The target is a lipocalin family protein from a Phycisphaerales bacterium, and the binder is a nanobody. The site is mostly loops, where a cluster of phenylalanines lies beside polar residues and a stretch of strand.

Target sequence: MSVRSRIQNRCSEFGALKKQIRMASRVSLVACIAAVSGCGAFYPPLSTVEKVDIDRYTGRWFEIARYPNSFETGCVGVTADYALRDDGRVSVTNTCVEGDLDGEVRTIEGVARVTDSATNAKLAVSFFFPFEGDYWILELGDDYEYAVVGEPSRTFLWILSRESTLDESILEGIKSRLPDLQYDPERLEMVPQNTDQ

Starting nanobody: QVQLVESGGGLVRPGGSLRLSCAASGSNFRRYLFGWYRQAPGKQRELVARIIDDGFIYYADSVKGRFTISRDNAKNAVYLQMNSLKPEDTAVYYCNAEDFWRGDEDYWGQGTQVTVSS

The predicted pose of the binder on its target:
Amino acid sequence: MSVRSRIQNRCSEFGALKKQIRMASRVSLVACIAAVSGCGAFYPPLSTVEKVDIDRYTGRWFEIARYPNSFETGCVGVTADYALRDDGRVSVTNTCVEGDLDGEVRTIEGVARVTDSATNAKLAVSFFFPFEGDYWILELGDDYEYAVVGEPSRTFLWILSRESTLDESILEGIKSRLPDLQYDPERLEMVPQNTDQ
Amino acid sequence: QVQLVESGGGLVRPGGSLRLSCAASGSNFRRYLFGWYRQAPGKQRELVARIIDDGFIYYADSVKGRFTISRDNAKNAVYLQMNSLKPEDTAVYYCNAEDFWRGDEDYWGQGTQVTVSS
Repeated sequence: MSVRSRIQNRCSEFGALKKQIRMASRVSLVACIAAVSGCGAFYPPLSTVEKVDIDRYTGRWFEIARYPNSFETGCVGVTADYALRDDGRVSVTNTCVEGDLDGEVRTIEGVARVTDSATNAKLAVSFFFPFEGDYWILELGDDYEYAVVGEPSRTFLWILSRESTLDESILEGIKSRLPDLQYDPERLEMVPQNTDQ
Repeated sequence: QVQLVESGGGLVRPGGSLRLSCAASGSNFRRYLFGWYRQAPGKQRELVARIIDDGFIYYADSVKGRFTISRDNAKNAVYLQMNSLKPEDTAVYYCNAEDFWRGDEDYWGQGTQVTVSS
């Protein structure tokens, strides 16, 4: 019996795996960690970019597209603002405009920490004690002009841009590569943005 | 805006069980994080359990293994199943909701009394 076969049998037989899968499938950005790390053999490994300069990654990102999730229902004009802290963690401010681009502005603040210092491409983000969510940088433009962010359970996905728009050829390229990461590009929904930003 | 109404409190002997319910009225139930807090006479309110969507759950050490929080998004309800109750669990229990996108806006129920006594 191969090592893979033994791992698969153990994961399919234990109630803890069922809890972890159910948790990951129902939870926001914050909650994806537990279900996937414990059962890597159940999902193929998710590759990230090889190296990220965290200082260069900071600043504002516009959310161009996302997998639908319950926390962003009705959100448009979504941005994320990252800043490097003196303690080496990253402050996170996510902004949502409710309903339409003239709607009420809402924000949530959190903190991220790098969990893989060899790449800096894996972070854990916390908004509410004691919960953390995986933030894995799957693609990053050579000039840091766009990023594709996901997590091991493939429950969450974001396409981020430094500008409020993203070149259509870049977006189509991203979508064409998503199936190789076991993401379904047909699930993506586009996020309206104010183009004068 | 959300309104919260707790129910299911009462008097129970040590080792007994109670199930608290929190009915939430209003829109956007899925957007809220829910928690159960308790306050014993003369003490500060303390966090008992917290849930973000039905996958991620926290328990205070004093109740871990005995209490179970759950939410039912279809019924707009949050529950606290309390087993193996001890006299130290005697308190008013409050349901709390926090808006995910507003860091300091939260809502509280009126509370329900739980008394564990011989």

Numbering is sequential along each chain, not an antibody scheme. All structures and binding effects here are computed, and none has been tested experimentally. Each design changes the nanobody and is compared with the reference, the best design so far.

## Proline in CDR2

I52P/D54E replaces Ile52, which rests against the target's Phe71 and Phe131, and Asp54, which has no steady contact. Is predicted binding enhanced? No, it is greatly diminished, and the model finds no convincing pose. Proline may distort the loop, though this pair cannot separate the two changes.

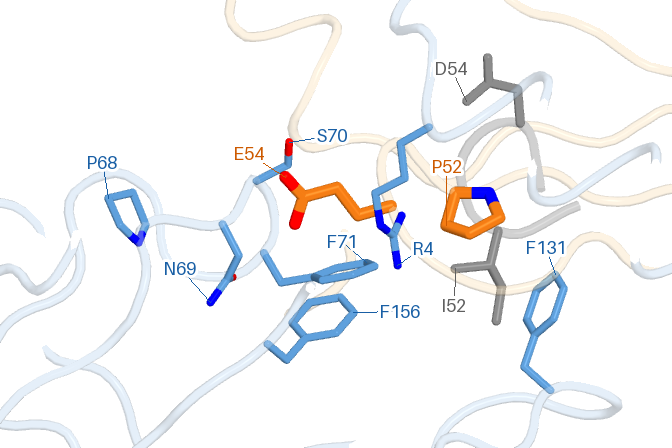
I52P/D54E near target Ser70, Phe71 and Phe131, with old side chains gray, new ones orange and target residues blue. Throughout, dashed lines are the polar contacts of just the one model drawn; only those that persist from model to model count as bonds in the text.

## Two arginines

In R30N/R50T, Arg30 only grazes the target's Ser70, while Arg50 hydrogen-bonds to its Phe129 backbone and touches Phe131. Does this give better predicted affinity? No, poorer. The pose shifts, and Thr50 keeps the Phe131 contact but loses the hydrogen bond, probably because it is too short.

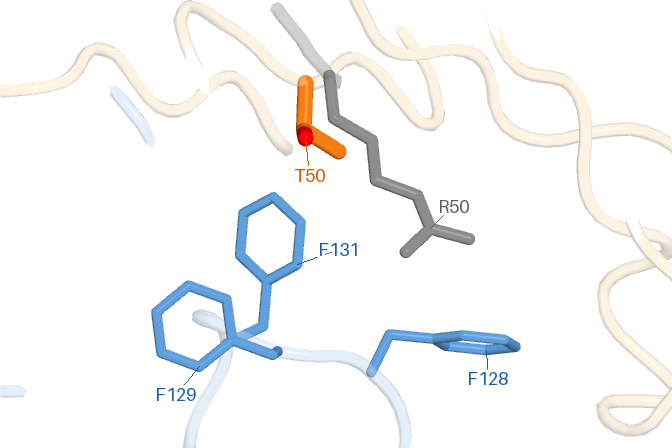
R50T beside target Phe128, Phe129 and Phe131.

## Histidine and glutamine

Y59H/E98Q changes the binder's Tyr59, which has no steady contact, and its Glu98, which brushes target Phe128. What's the verdict? Favourable: predicted binding improves, and this becomes the reference. His59 stays uninvolved, while Gln98 settles against Phe128. A neutral amide may suit that ring better than a charge, although either change could contribute.

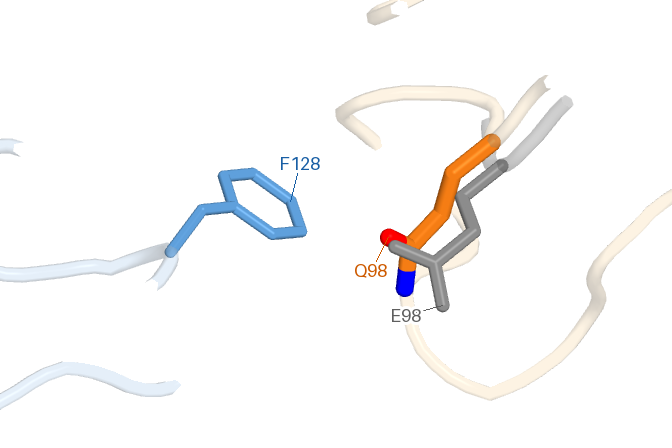
E98Q beside target Phe128.

## Lysine and isoleucine

L33K/F100I alters Leu33, which lies against target Phe128, and Phe100, which touches Phe71, Ile108 and Phe128. Does it help, hurt or do neither? It hurts predicted binding badly, leaving no reliable pose. Burying lysine's charge could be costly, and branched isoleucine may also fit poorly.

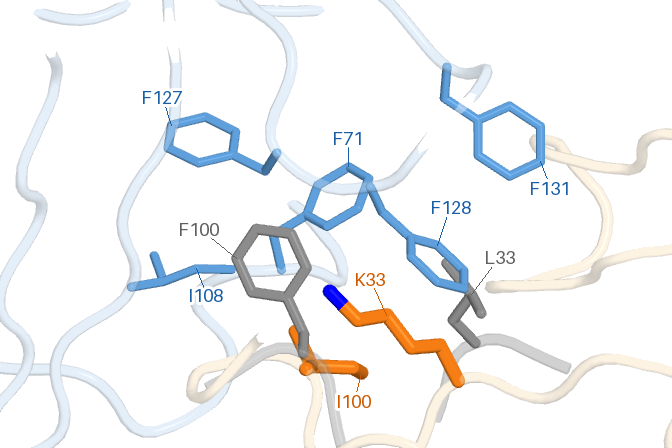
L33K/F100I among target Phe71, Ile108 and Phe128.

## Tyrosine in CDR3

R102Y removes an arginine that forms a salt bridge with target Glu104 but also presses against the like-charged Arg106. Is modelled binding enhanced? No, it is essentially unaltered, so the reference stays. In a shifted pose, Tyr102 touches and hydrogen-bonds to Arg106. That bond and the relieved repulsion may offset the lost salt bridge.

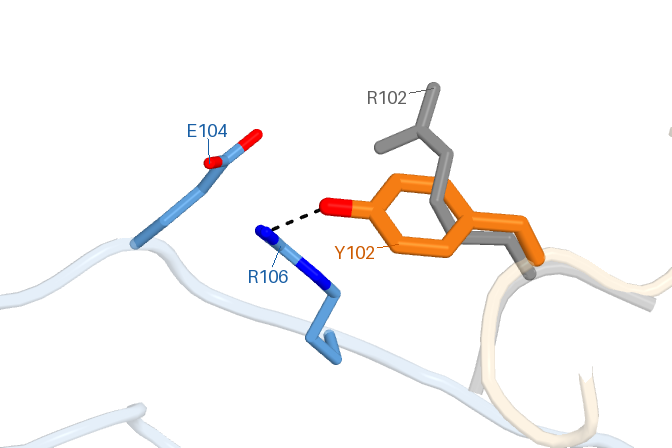
R102Y with target Glu104 and Arg106.

## Moving an aromatic ring

L33F/W101L changes Leu33, next to target Phe128, and Trp101, which hydrogen-bonds to the target's Phe71 backbone and spreads across Cys75, Asn94 to Cys96, and Arg106 to Ile108. Is affinity expected to beat the reference? No, it is far poorer, with no dependable pose. Leucine's side chain cannot hydrogen-bond, and phenylalanine may crowd position 33.

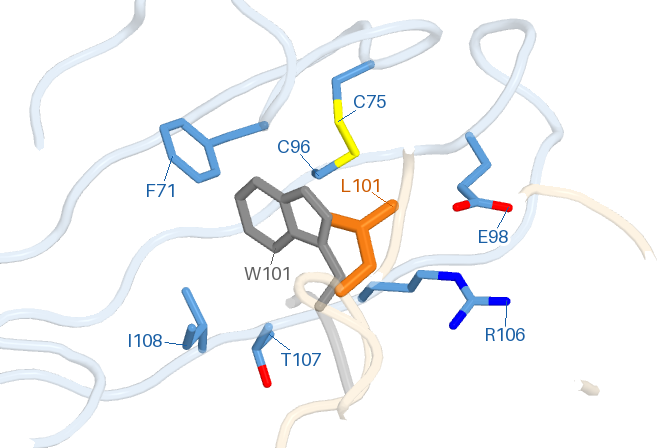
L33F/W101L laid onto the earlier pose, showing W101L near target Phe71, Cys75 and Arg106.

## Smaller polar side chains

R30S/F56N replaces Arg30, at the fringe of target Ser70, and Phe56, which meets Phe71 and Phe131. How does it fare? Neutral: predicted binding is about unchanged, and neither change is kept. Ser30 skims Ser70 and Phe71, Asn56 retains only Phe131, and the binder's Asp53 loses its hydrogen bond to Ser70. The contacts don't explain why these losses cost so little.

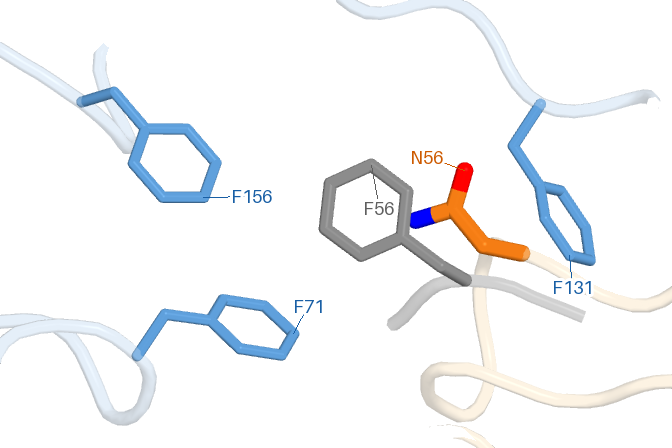
F56N near target Phe71, Phe131 and Phe156.

## Glutamine in CDR1

L33Q changes only the leucine resting on target Phe128. Helpful, harmful or neutral? Harmful, the model predicts. Gln33 still reaches Phe128, so the likely problem is chemistry: a polar amide is a poor substitute for leucine in this greasy spot.

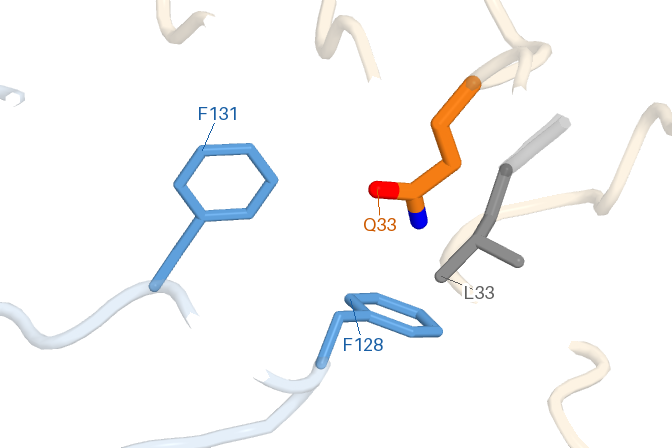
L33Q beside target Phe128 and Phe131.

## Aspartate in CDR3

W101D swaps the tryptophan, with its broad contacts and its bond to the target's Phe71 backbone, for a small acid. Does predicted binding improve? No, it diminishes. Asp101 touches only Arg106, the pose moves, and the binder's Asp99 and Phe100 lose contacts with Arg106 and Ile108, respectively. Aspartate is probably ill-suited because it is short and cannot donate a hydrogen bond.

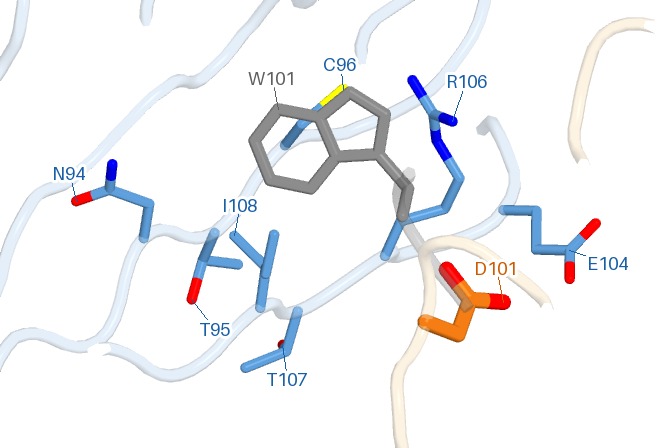
W101D near target Cys96, Arg106 and Thr107.

## A longer acid

D54E, now alone, lengthens a CDR2 residue with no steady target contact. Does it give better predicted affinity? Yes, and it becomes the reference. Glu54 has no steady partner either, so contacts don't explain the gain. The result does point to proline as the likely trouble in I52P/D54E.

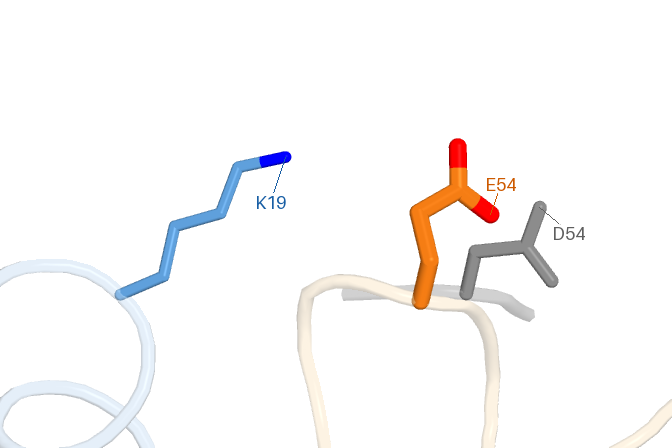
D54E near target Lys19, with the old binder laid onto the new pose.

## Histidine in CDR3

D99H replaces the aspartate that forms a salt bridge with target Arg106. What does the model conclude? Favourable: predicted binding improves, and the change carries forward. His99 only brushes Phe128, but the binder's Arg31 no longer sits close to Arg106. Easing that repulsion may outweigh the lost bridge.

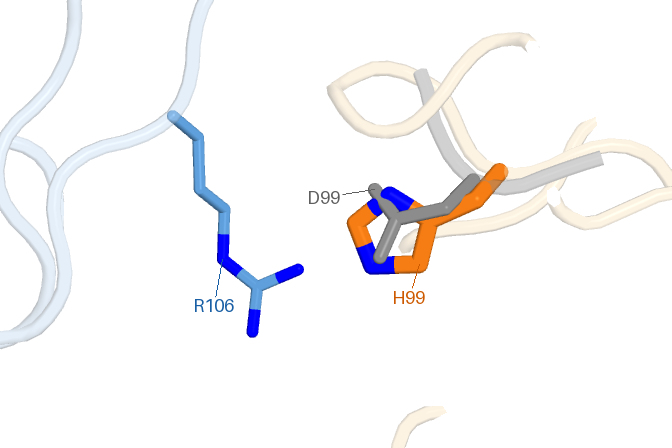
D99H with target Arg106.

## Tryptophan and glutamate

L33W/F100E changes Leu33, against target Phe128, and Phe100, now against Phe71 and Phe128. Does it help or hurt, if either? It hurts predicted binding. The pose shifts as Trp33 spreads over Phe71, Ile108, Phe127 and Phe128, while Glu100 makes only glancing contacts. Extra packing apparently cannot pay for the displacement or for a charge beside hydrophobic residues.

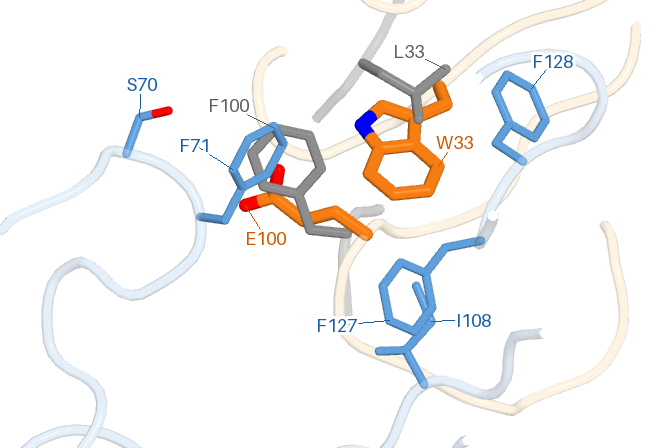
L33W/F100E among target Phe71, Ile108, Phe127 and Phe128.

## Neighbouring aromatics

F100L/W101Q replaces Phe100, on target Phe71 and Phe128, and Trp101, which bonds to the Phe71 backbone and covers the adjoining strands. Is computed binding enhanced? Yes, enhanced, and both changes join the reference.

Leu100 keeps both phenylalanine contacts. Gln101 covers less surface, touching Cys75 and Arg106, but hydrogen-bonds to the backbones of Phe71 and Thr73. The binder's Gln101 and Gly103 also pair backbone to backbone with target Thr107, and its His99 bonds to Arg106. This network plausibly makes up for the lost bulk, though neither change is tested alone.

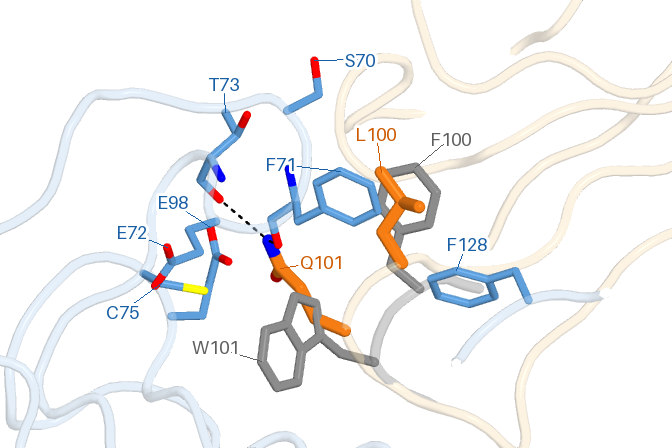
F100L/W101Q near target Phe71, Thr73, Cys75 and Phe128.

## Lysine and methionine

R50K/F56M changes Arg50, bonded to the target's Phe129 backbone, and Phe56, now touching Phe71, Phe131 and Phe156. Is predicted affinity better? No, about equal, so the reference stands. Lys50 preserves the hydrogen bond and the Phe131 contact, suggesting that either long, basic side chain serves. Met56 keeps only Phe71, and the binder's Gln98 leaves Phe128, at little apparent cost.

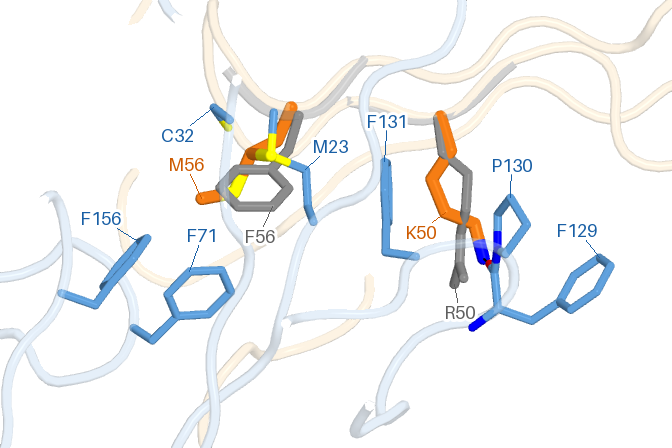
R50K/F56M near target Phe71, Phe129 and Phe131, with the old binder laid onto the new pose.

## Methionine and leucine

R30M/I52L changes Arg30, now without a steady contact, and Ile52, which touches target Phe71 and Phe131. What's the verdict here? Unfavourable, with weaker predicted binding. Met30 finds no partner, Leu52 loses Phe131, and the binder's Asp53 loses its bond to Ser70. Isoleucine's branching may fit better between the rings.

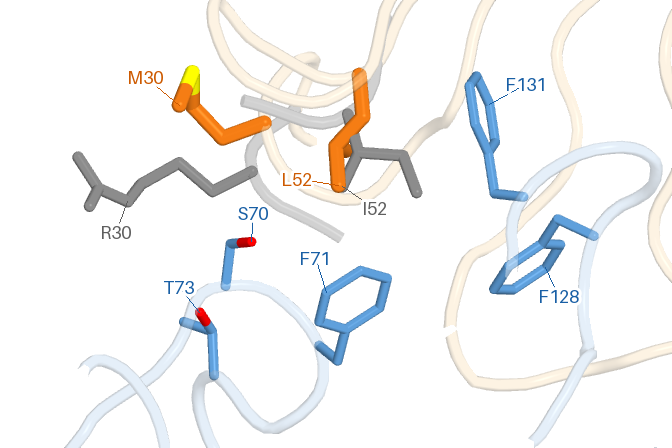
R30M/I52L near target Ser70, Phe71 and Phe131.

## Acid to amide

D106N neutralizes the binder's Asp106, which has no steady target contact. Does it help, hurt or leave things level? It is neutral in the prediction and is not kept. Asn106 also stays clear of the target, which probably explains the tie, although the binder's Arg102 regains contact with target Arg106.

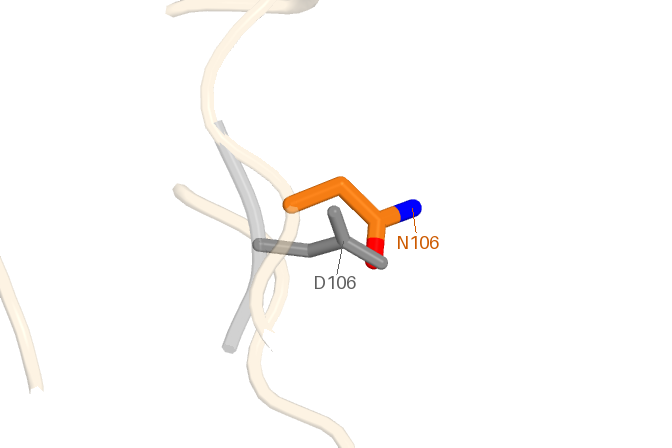
D106N, with no target residue close enough to draw.

## What the target wants

The best design carries D54E, Y59H, E98Q, D99H, F100L and W101Q. It is predicted to bind far better than the start, with a confidently modelled interface.

Final nanobody: QVQLVESGGGLVRPGGSLRLSCAASGSNFRRYLFGWYRQAPGKQRELVARIIDEGFIYHADSVKGRFTISRDNAKNAVYLQMNSLKPEDTAVYYCNAQHLQRGDEDYWGQGTQVTVSS

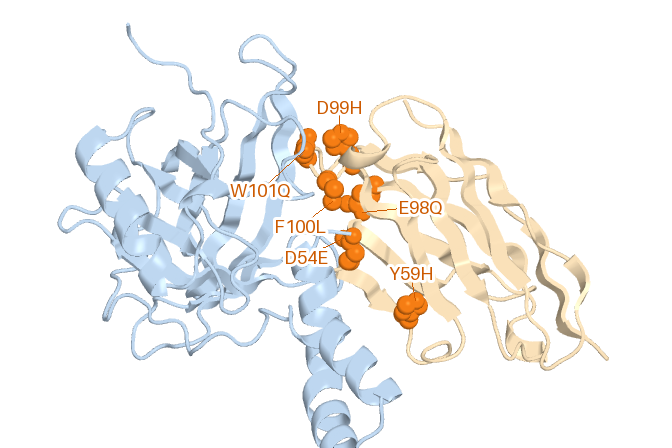
The final complex, with the target pale blue, the binder pale orange and side chains that differ from the start as orange spheres.

The predictions favor well-fitted hydrophobic side chains against the target's Phe71, Phe128 and Phe131: leucine at binder positions 33 and 100, and isoleucine at 52. The binder's Tyr58 and Phe56 extend this patch, though 56 tolerates substitution. Position 50 appears to need arginine or lysine to reach the target's Phe129 backbone.

In CDR3, they favor glutamine at 98, histidine at 99 and glutamine at 101, where hydrogen bonds to the target's backbone seem to matter more than size. Glutamate is preferred at 54, for unclear reasons.

They argue against glutamine at 33 and aspartate at 101. Less certainly, because the changes came in pairs, they also disfavor charged or bulky residues at 33, glutamate at 100, threonine at 50, and proline or leucine at 52.